Q: What chemical problem does this site pose?

A: The target, an archaeal PemK/MazF family toxin from a type II toxin-antitoxin system, presents strands and loops where positive and negative charges lie among greasy side chains and exposed backbone. A binder must cover the greasy parts while giving buried polar groups partners in place of water. Every structure and outcome here is computed, with no binding measured.

Q: Here is the target: MRYVGQHRLIYLWCNILAVKWKNFKTKFKEIWQVDVTYTDTQSHEQKGLRPCLIIKEFKTGYMVLVIPFTGELGAERFPYTTKIEKSKENGLDSDSIALVFQMKSISKKRFKYKRGKISSNKYNNIEIHIKNIFSLM

And the starting nanobody: QVQLQESGGGLVQAGGSLRLSCAASGSSVSSRTMGWYRQAPGKEREFVAAILSNGGANYADSVKGRFTISRDNAKNTVYLQMNSLKPEDTAVYYCAVDRSDRFWGQYWGQGTQVTVSS

Numbering is sequential along each chain. Each mutant is compared with the parent, the best design so far. Swapped residues are the binder's, and their partners are the target's.

Take L52F/N54S/R102Y. In CDR2, Leu52 rests on the target's Tyr113 and Arg115, and Asn54 hydrogen-bonds to the Lys88 backbone. In CDR3, Arg102 lies against Glu72. Is this likely to hurt the interaction?

A: Yes, badly, in the prediction. Phe52 keeps its partners and adds Gly91, but Ser54 loses the hydrogen bond and Tyr102 meets Gly71 instead of Glu72. The pose shifts, costing contacts with the target's Lys112, Tyr113 and Arg50, which may explain the loss.

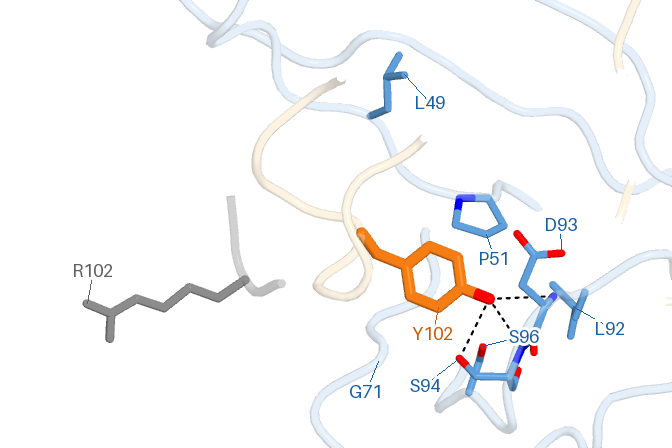
R102Y near target Pro51, Gly71 and Ser94, with the old binder laid onto the new pose; the old side chain is gray, the new one orange and target residues blue. These views use one predicted model apiece and draw its polar contacts as dashes; only those that persist from model to model count as bonds in the text.

Q: Should G56R/D98E/W104Y count as a gain-of-binding mutant? Gly56 in CDR2 has no steady partner. In CDR3, Asp98 hydrogen-bonds to Tyr113 and pairs with Arg115, while Trp104 covers Arg50, Pro51, Thr70 and Gly71.

A: Yes, it gains predicted binding and becomes the parent. Arg56 reaches the backbone of Lys88 and Arg115. The longer Glu98 keeps aspartate's partners and adds Gln33 and Leu49. Tyr104 covers the same patch plus Phe69, and hydrogen-bonds to Ser96. Each swap adds polar contact, so they may share the credit.

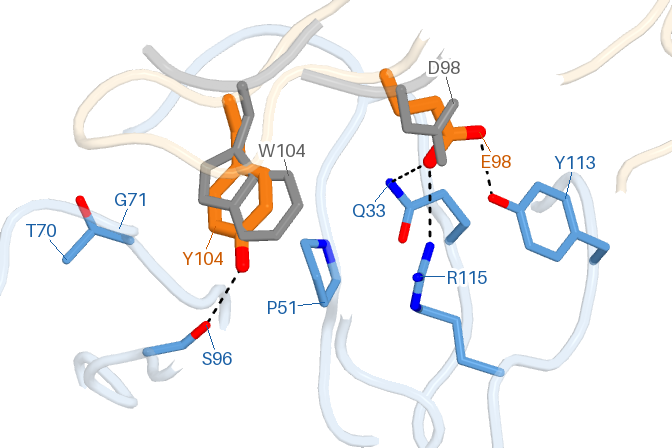
W104Y and D98E with target Gln33, Pro51, Ser96, Tyr113 and Arg115.

Q: Does S53Y/R56E/E98L bring stronger binding? Ser53 in CDR2 hydrogen-bonds to Asp93, Arg56 holds target backbone, and Glu98 engages Gln33, Leu49, Tyr113 and Arg115.

A: No, predicted binding weakens sharply, and the binder cannot be placed reliably. Plausibly too much polar anchoring goes at once: glutamate cannot donate arginine's hydrogen bonds, and leucine forms no salt bridge.

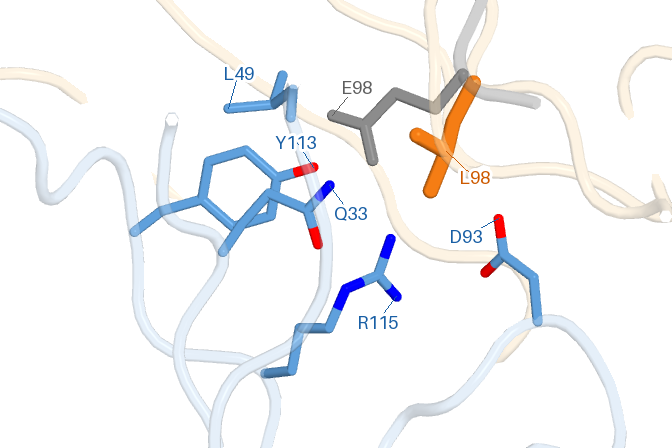
E98L with target Gln33, Leu49, Tyr113 and Arg115.

Q: Leu52 and Asn58 in CDR2 both touch Tyr113, with Leu52 also on Arg115 and Asn58 bonded to the Lys114 backbone. Phe103's backbone bonds to Arg50, and Tyr104 covers the Pro51 patch. Is binding better after L52F/N58R/F103Y/Y104L?

A: No, it is predicted to be worse. Phe52 and Arg58 keep those contacts, but Tyr103 and Leu104 disengage, and binder Ser53 and Asn54 lose their hydrogen bonds. Leucine may be a poor substitute for a broad ring at 104.

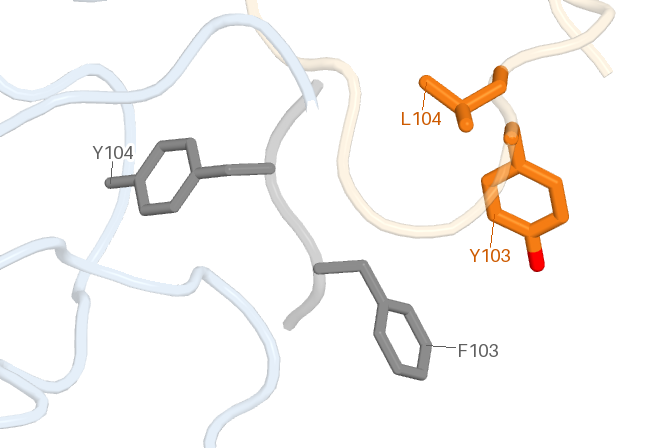
Y104L and F103Y, with the old binder laid onto the new pose and no target residue close enough to draw.

Q: Is S31D/A57T/F103D/Q106A likely to hurt? Ser31 in CDR1 grazes Asp93, Ala57 has no steady partner, Phe103 bonds to Arg50 through its backbone, and Gln106 leans on Leu49.

A: No, it should actually help, and it becomes the parent. Asp103 forms a salt bridge with Arg50, hydrogen-bonds to Thr70 and touches Glu72. Positions 31 and 57 change little, and Ala106 eases off Leu49. The new charge pair is the likeliest cause, though it is not isolated.

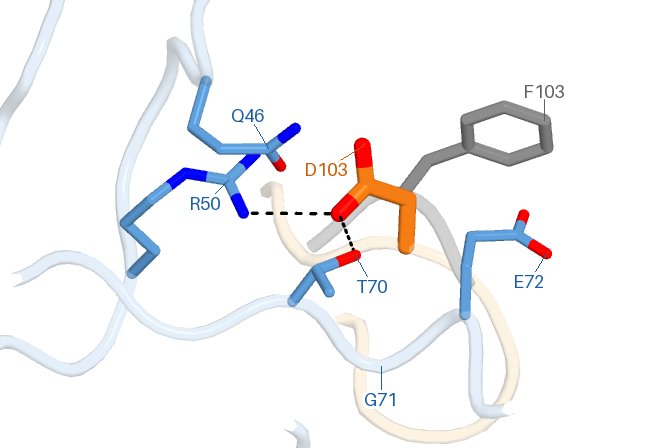
F103D with target Arg50, Thr70 and Glu72.

Q: Asn58 contacts Tyr113 and the Lys114 backbone, while Gly105 in CDR3 bonds backbone to backbone with Leu49. Is N58Y/G105S a gain-of-binding mutant?

A: No, the predicted loss is large. Tyr58 adds a bond to the Arg115 backbone, but Ser105 lets go of Leu49, and the binder's Leu52, Ser53 and Asn54 each give up contact. Glycine may allow a close approach or backbone shape that serine does not.

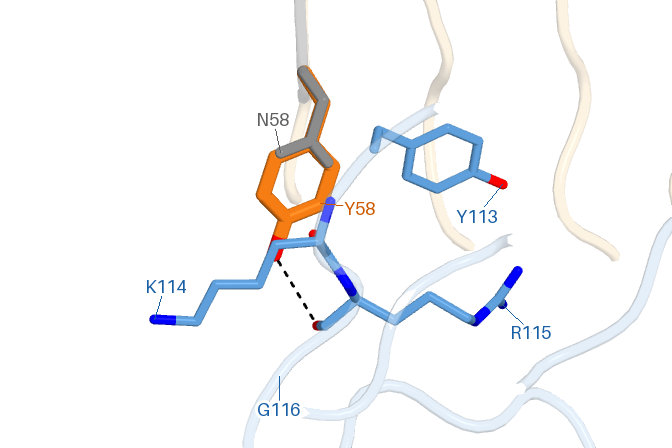
N58Y with target Tyr113, Lys114 and Arg115.

Q: Does N54T/S100R/G105I strengthen binding? Asn54 bonds to the Lys88 backbone, Ser100 in CDR3 to Ser94 through its own backbone, and Gly105 to Leu49.

A: No, modelled binding weakens. Thr54 merely touches Lys88, and neither Arg100 nor Ile105 holds a partner. Every swapped position loses a hydrogen bond, so the blame is hard to assign.

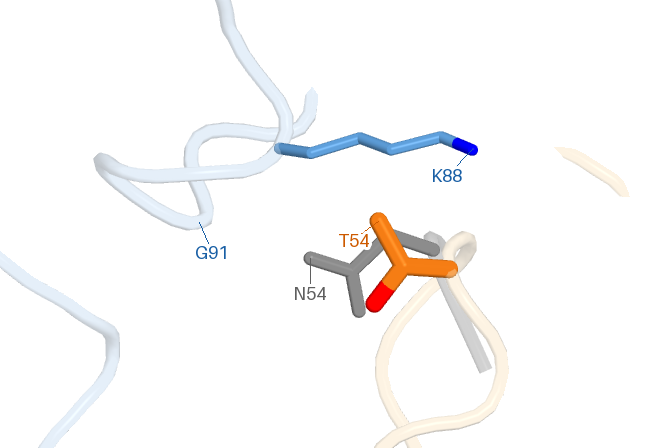
N54T with target Lys88 and Gly91.

Q: Is binding better after L52I/S53D/D101Y/D103S? Leu52 touches Gly91, Tyr113 and Arg115, Ser53 bonds to Asp93, Asp101 skims Ser94, and Asp103 holds Arg50 and Thr70.

A: No, it is predicted to be far worse. Ile52 loses Gly91 and Tyr101 stays marginal. Asp53 pairs with Lys86 but puts its negative charge beside Asp93, while Ser103 gives up the salt bridge. Repulsion and lost attraction probably combine.

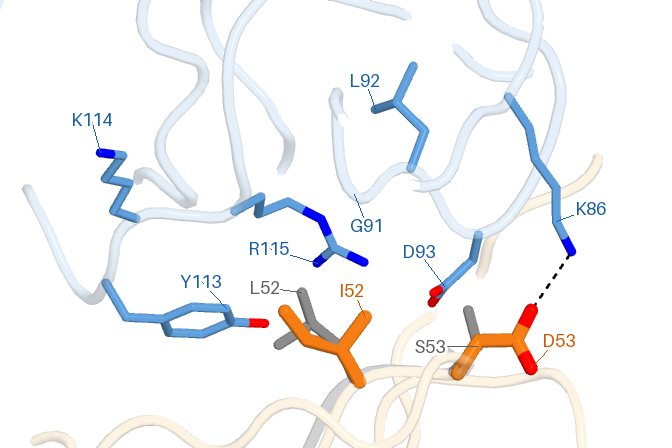
L52I and S53D with target Lys86, Asp93, Tyr113 and Arg115.

Q: Arg32 in CDR1 only brushes Asp93, and Ser100 has its backbone bond to Ser94. Would R32N/S100R hurt the interaction?

A: No, it is expected to help, and it becomes the parent. Asn32 stays marginal and Arg100 has no steady partner. Elsewhere, binder Arg99 bonds to Ser94 and Asp103 to the Gly71 backbone, while Glu98 loses both its Arg115 salt bridge and its close approach to the like-charged Asp93. CDR3 may settle differently, but the swapped residues' own contacts don't explain the gain.

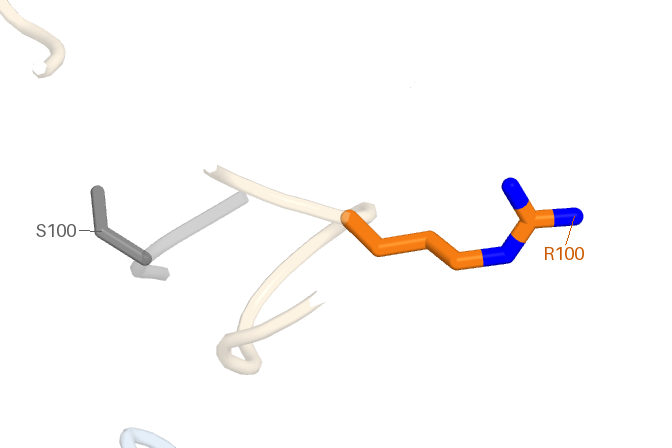
S100R, with the old binder laid onto the new pose and no target residue close enough to draw.

Q: Does N32P/T33R/S53K/G105M count as a gain? Asn32 grazes Asp93, Thr33 in CDR1 hydrogen-bonds to Asp93 and Arg115, Ser53 also bonds to Asp93, and Gly105 holds Leu49.

A: No, it loses heavily in the prediction, with no dependable placement. Positive charges might seem suited to Asp93, but long side chains may not fit where short hydroxyl-bearing ones did. Proline and methionine could also distort their loops.

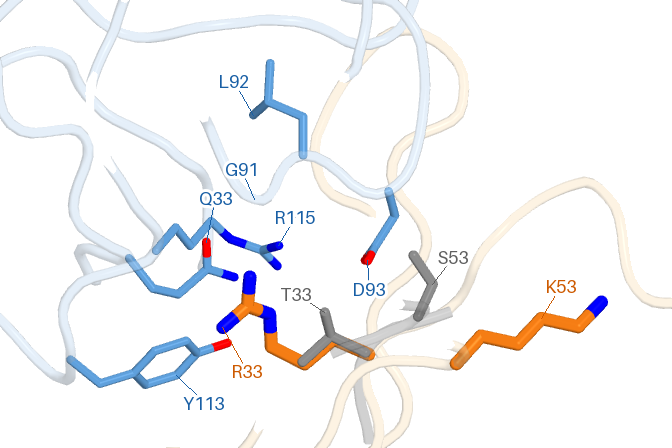
T33R and S53K near target Asp93, Tyr113 and Arg115, with the mutant laid onto the parent's pose.

Q: Does T33K/L52Y/Y104R/G105L bind more strongly? Thr33 links Asp93 and Arg115, Leu52 lies on Gly91, Tyr113 and Arg115, Tyr104 covers Arg50 and Pro51, and Gly105 bonds to Leu49.

A: No, predicted binding is much weaker, and the complex is again too uncertain to read. Lys33 and Arg104 would bring positive charge near the target's Arg115 and Arg50, while the other swaps add bulk.

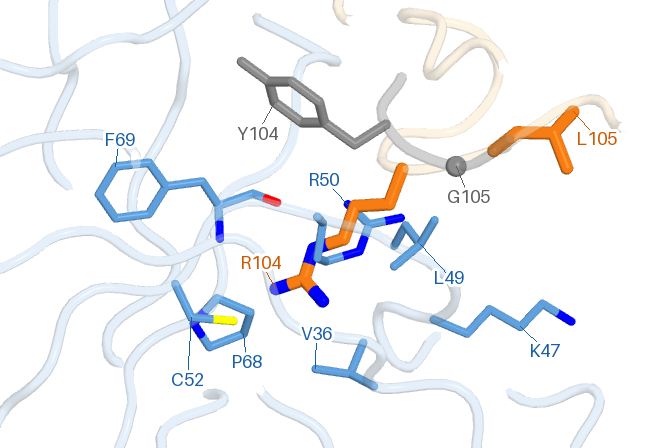
Y104R and G105L near target Leu49, Arg50 and Phe69, with the mutant laid onto the parent's pose.

Q: Is binding better after L52V/S53K/D103S/G105S? Leu52 sits against Tyr113 and its neighbours, Ser53 holds Asp93, Asp103 engages Arg50, Thr70 and Gly71, and Gly105 holds Leu49.

A: No, it is computed to be far worse. Val52 hardly reaches its partners. Lys53 keeps a backbone bond to Asp93 but approaches the like-charged Lys86. Ser103 has only a backbone bond to Arg50, and Ser105 disengages. Both CDR2 and CDR3 seem to loosen.

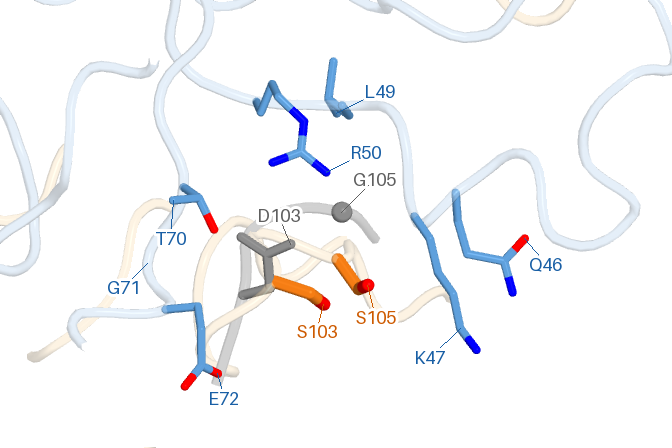
D103S and G105S with target Leu49, Arg50 and Thr70.

Q: With Ser53 on Asp93, Asp103 paired with Arg50 and Gly105 on Leu49, is S53N/D103I/G105M likely to hurt?

A: Yes, the predicted damage is large. Asn53 still hydrogen-bonds to Asp93, but Ile103 offers Arg50 only its backbone, and Met105 loses Leu49. That points to the CDR3 swaps, whose cost a restored salt bridge from binder Glu98 to Arg115 apparently cannot offset.

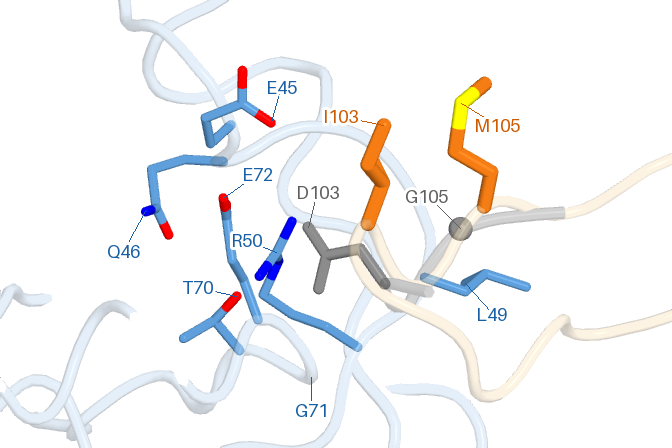
D103I and G105M with target Leu49, Arg50, Thr70 and Glu72.

Q: Asp31 skims Asp93, and Tyr104 covers the Pro51 patch while hydrogen-bonding to Ser96. Is D31E/Y104F a gain-of-binding mutant?

A: No, predicted binding is about neutral, so the parent stays. Glu31 remains peripheral. Phe104 covers the patch and touches Phe69 and Ser96, without the hydrogen bond to the latter. The ring appears to matter more than its hydroxyl.

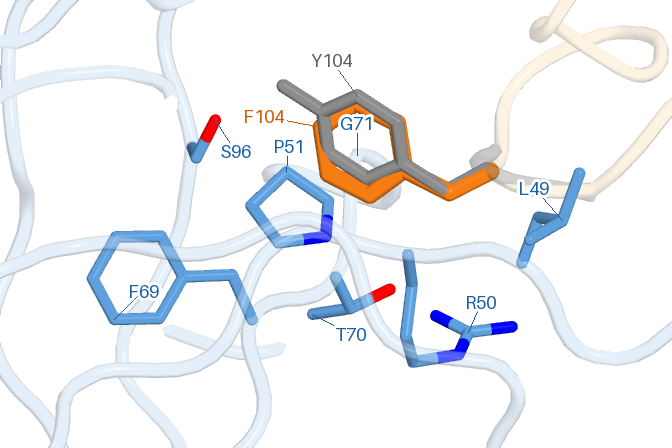
Y104F with target Arg50, Pro51, Phe69 and Ser96.

Q: Does L52R/Y104F/G105T give stronger binding? Leu52 spans Gly91, Tyr113 and Arg115, Tyr104 sits on its patch, and Gly105 bonds to Leu49.

A: No, modelled binding weakens greatly. Arg52 bonds to the Arg115 backbone but leaves Tyr113 and Gly91, and Thr105 trades Leu49 for a touch on Lys47. Phe104 still covers the patch and was tolerated before, so the other swaps are the likelier causes.

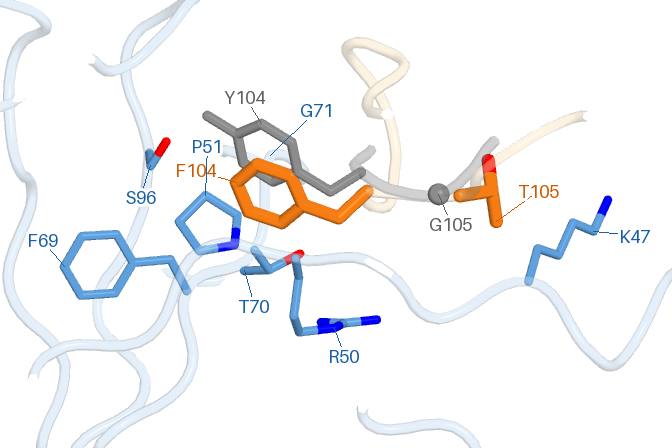
Y104F and G105T with target Lys47, Arg50, Pro51 and Phe69.

Q: Is binding better after D31Y/Y104A, given Asp31's light touch on Asp93 and Tyr104's spread over Arg50, Pro51, Thr70 and Gly71?

A: No, it is predicted to be worse. Tyr31 stays peripheral, and Ala104 only grazes Lys47, Gly48 and Arg50. Binder Arg100 moves onto Pro51 and Gly71, perhaps partly replacing the ring, but Asp103 loses Arg50 and Thr70. The ring may also position its neighbour.

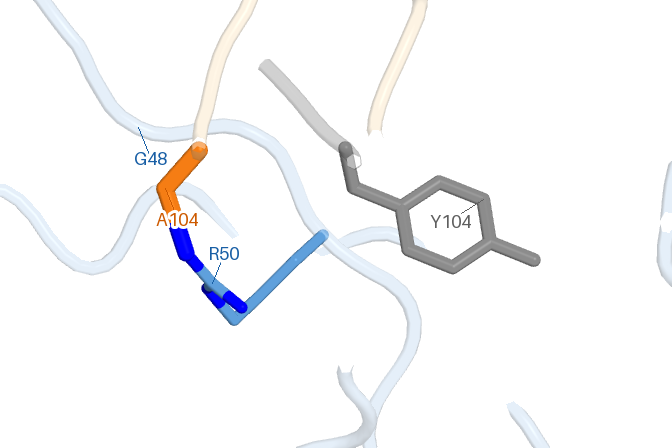
Y104A with target Gly48 and Arg50, with the old binder laid onto the new pose.

Q: Is E98D/D103Y/Y104L likely to hurt? Glu98 bonds to Gln33 and Tyr113, Asp103 pairs with Arg50, and Tyr104 covers the Pro51 patch.

A: Yes, severely, by the prediction. Asp98 keeps those hydrogen bonds and pairs with Arg115, but Tyr103 just brushes Glu72 and Leu104 detaches. The pose shifts, and binder Gly105 loses Leu49. Removing the acid and the ring together probably unseats this stretch of CDR3.

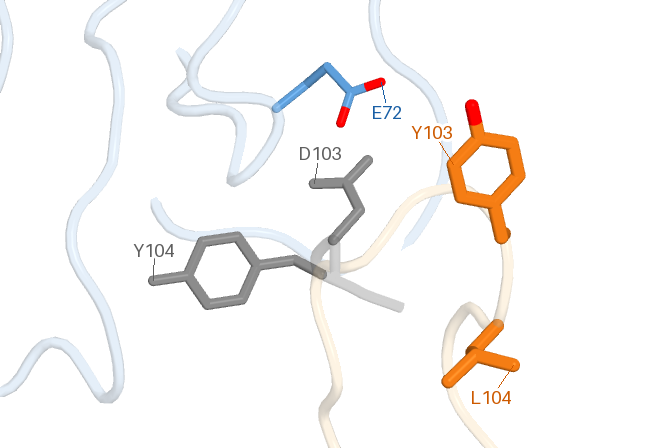
Y104L and D103Y with target Glu72, with the old binder laid onto the new pose.

Q: Which design is best overall?

A: The one carrying G56R/D98E/W104Y, S31D/A57T/F103D/Q106A and R32N/S100R. Its interface is confidently modelled, and its predicted binding is far better than the starting nanobody's.

Its sequence is: QVQLQESGGGLVQAGGSLRLSCAASGSSVSDNTMGWYRQAPGKEREFVAAILSNGRTNYADSVKGRFTISRDNAKNTVYLQMNSLKPEDTAVYYCAVERRDRDYGAYWGQGTQVTVSS

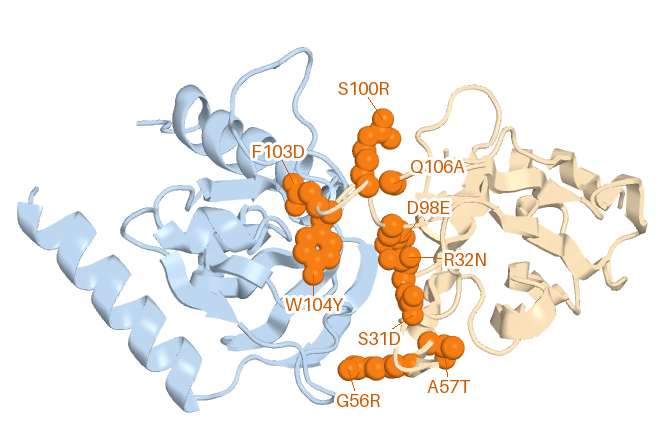
The whole final complex, target pale blue and binder pale orange, with side chains that differ from the start as orange spheres.

Q: What does this target want from a binder?

A: In CDR3, the predictions favor aspartate at 103 for the target's Arg50 and Thr70, tyrosine or phenylalanine at 104 over Pro51, and glycine at 105 for the backbone bond to Leu49. An acid at 98 suits Gln33 and Tyr113.

Elsewhere, they favor short hydrogen-bonding residues, Thr33 and Ser53, against the target's Asp93, and Arg56 reaching the Arg115 backbone. The binder's Phe47, Ala50, Leu52 and Asn58 gather around the target's Tyr113.

They disfavor any side chain at 105, losing the ring at 104 or the acid at 103, replacing Leu52, long basic residues at 33, and either charge at 53, which lies near both Lys86 and Asp93 of the target. Since the swaps always come in groups, these preferences are inferences from recurring patterns.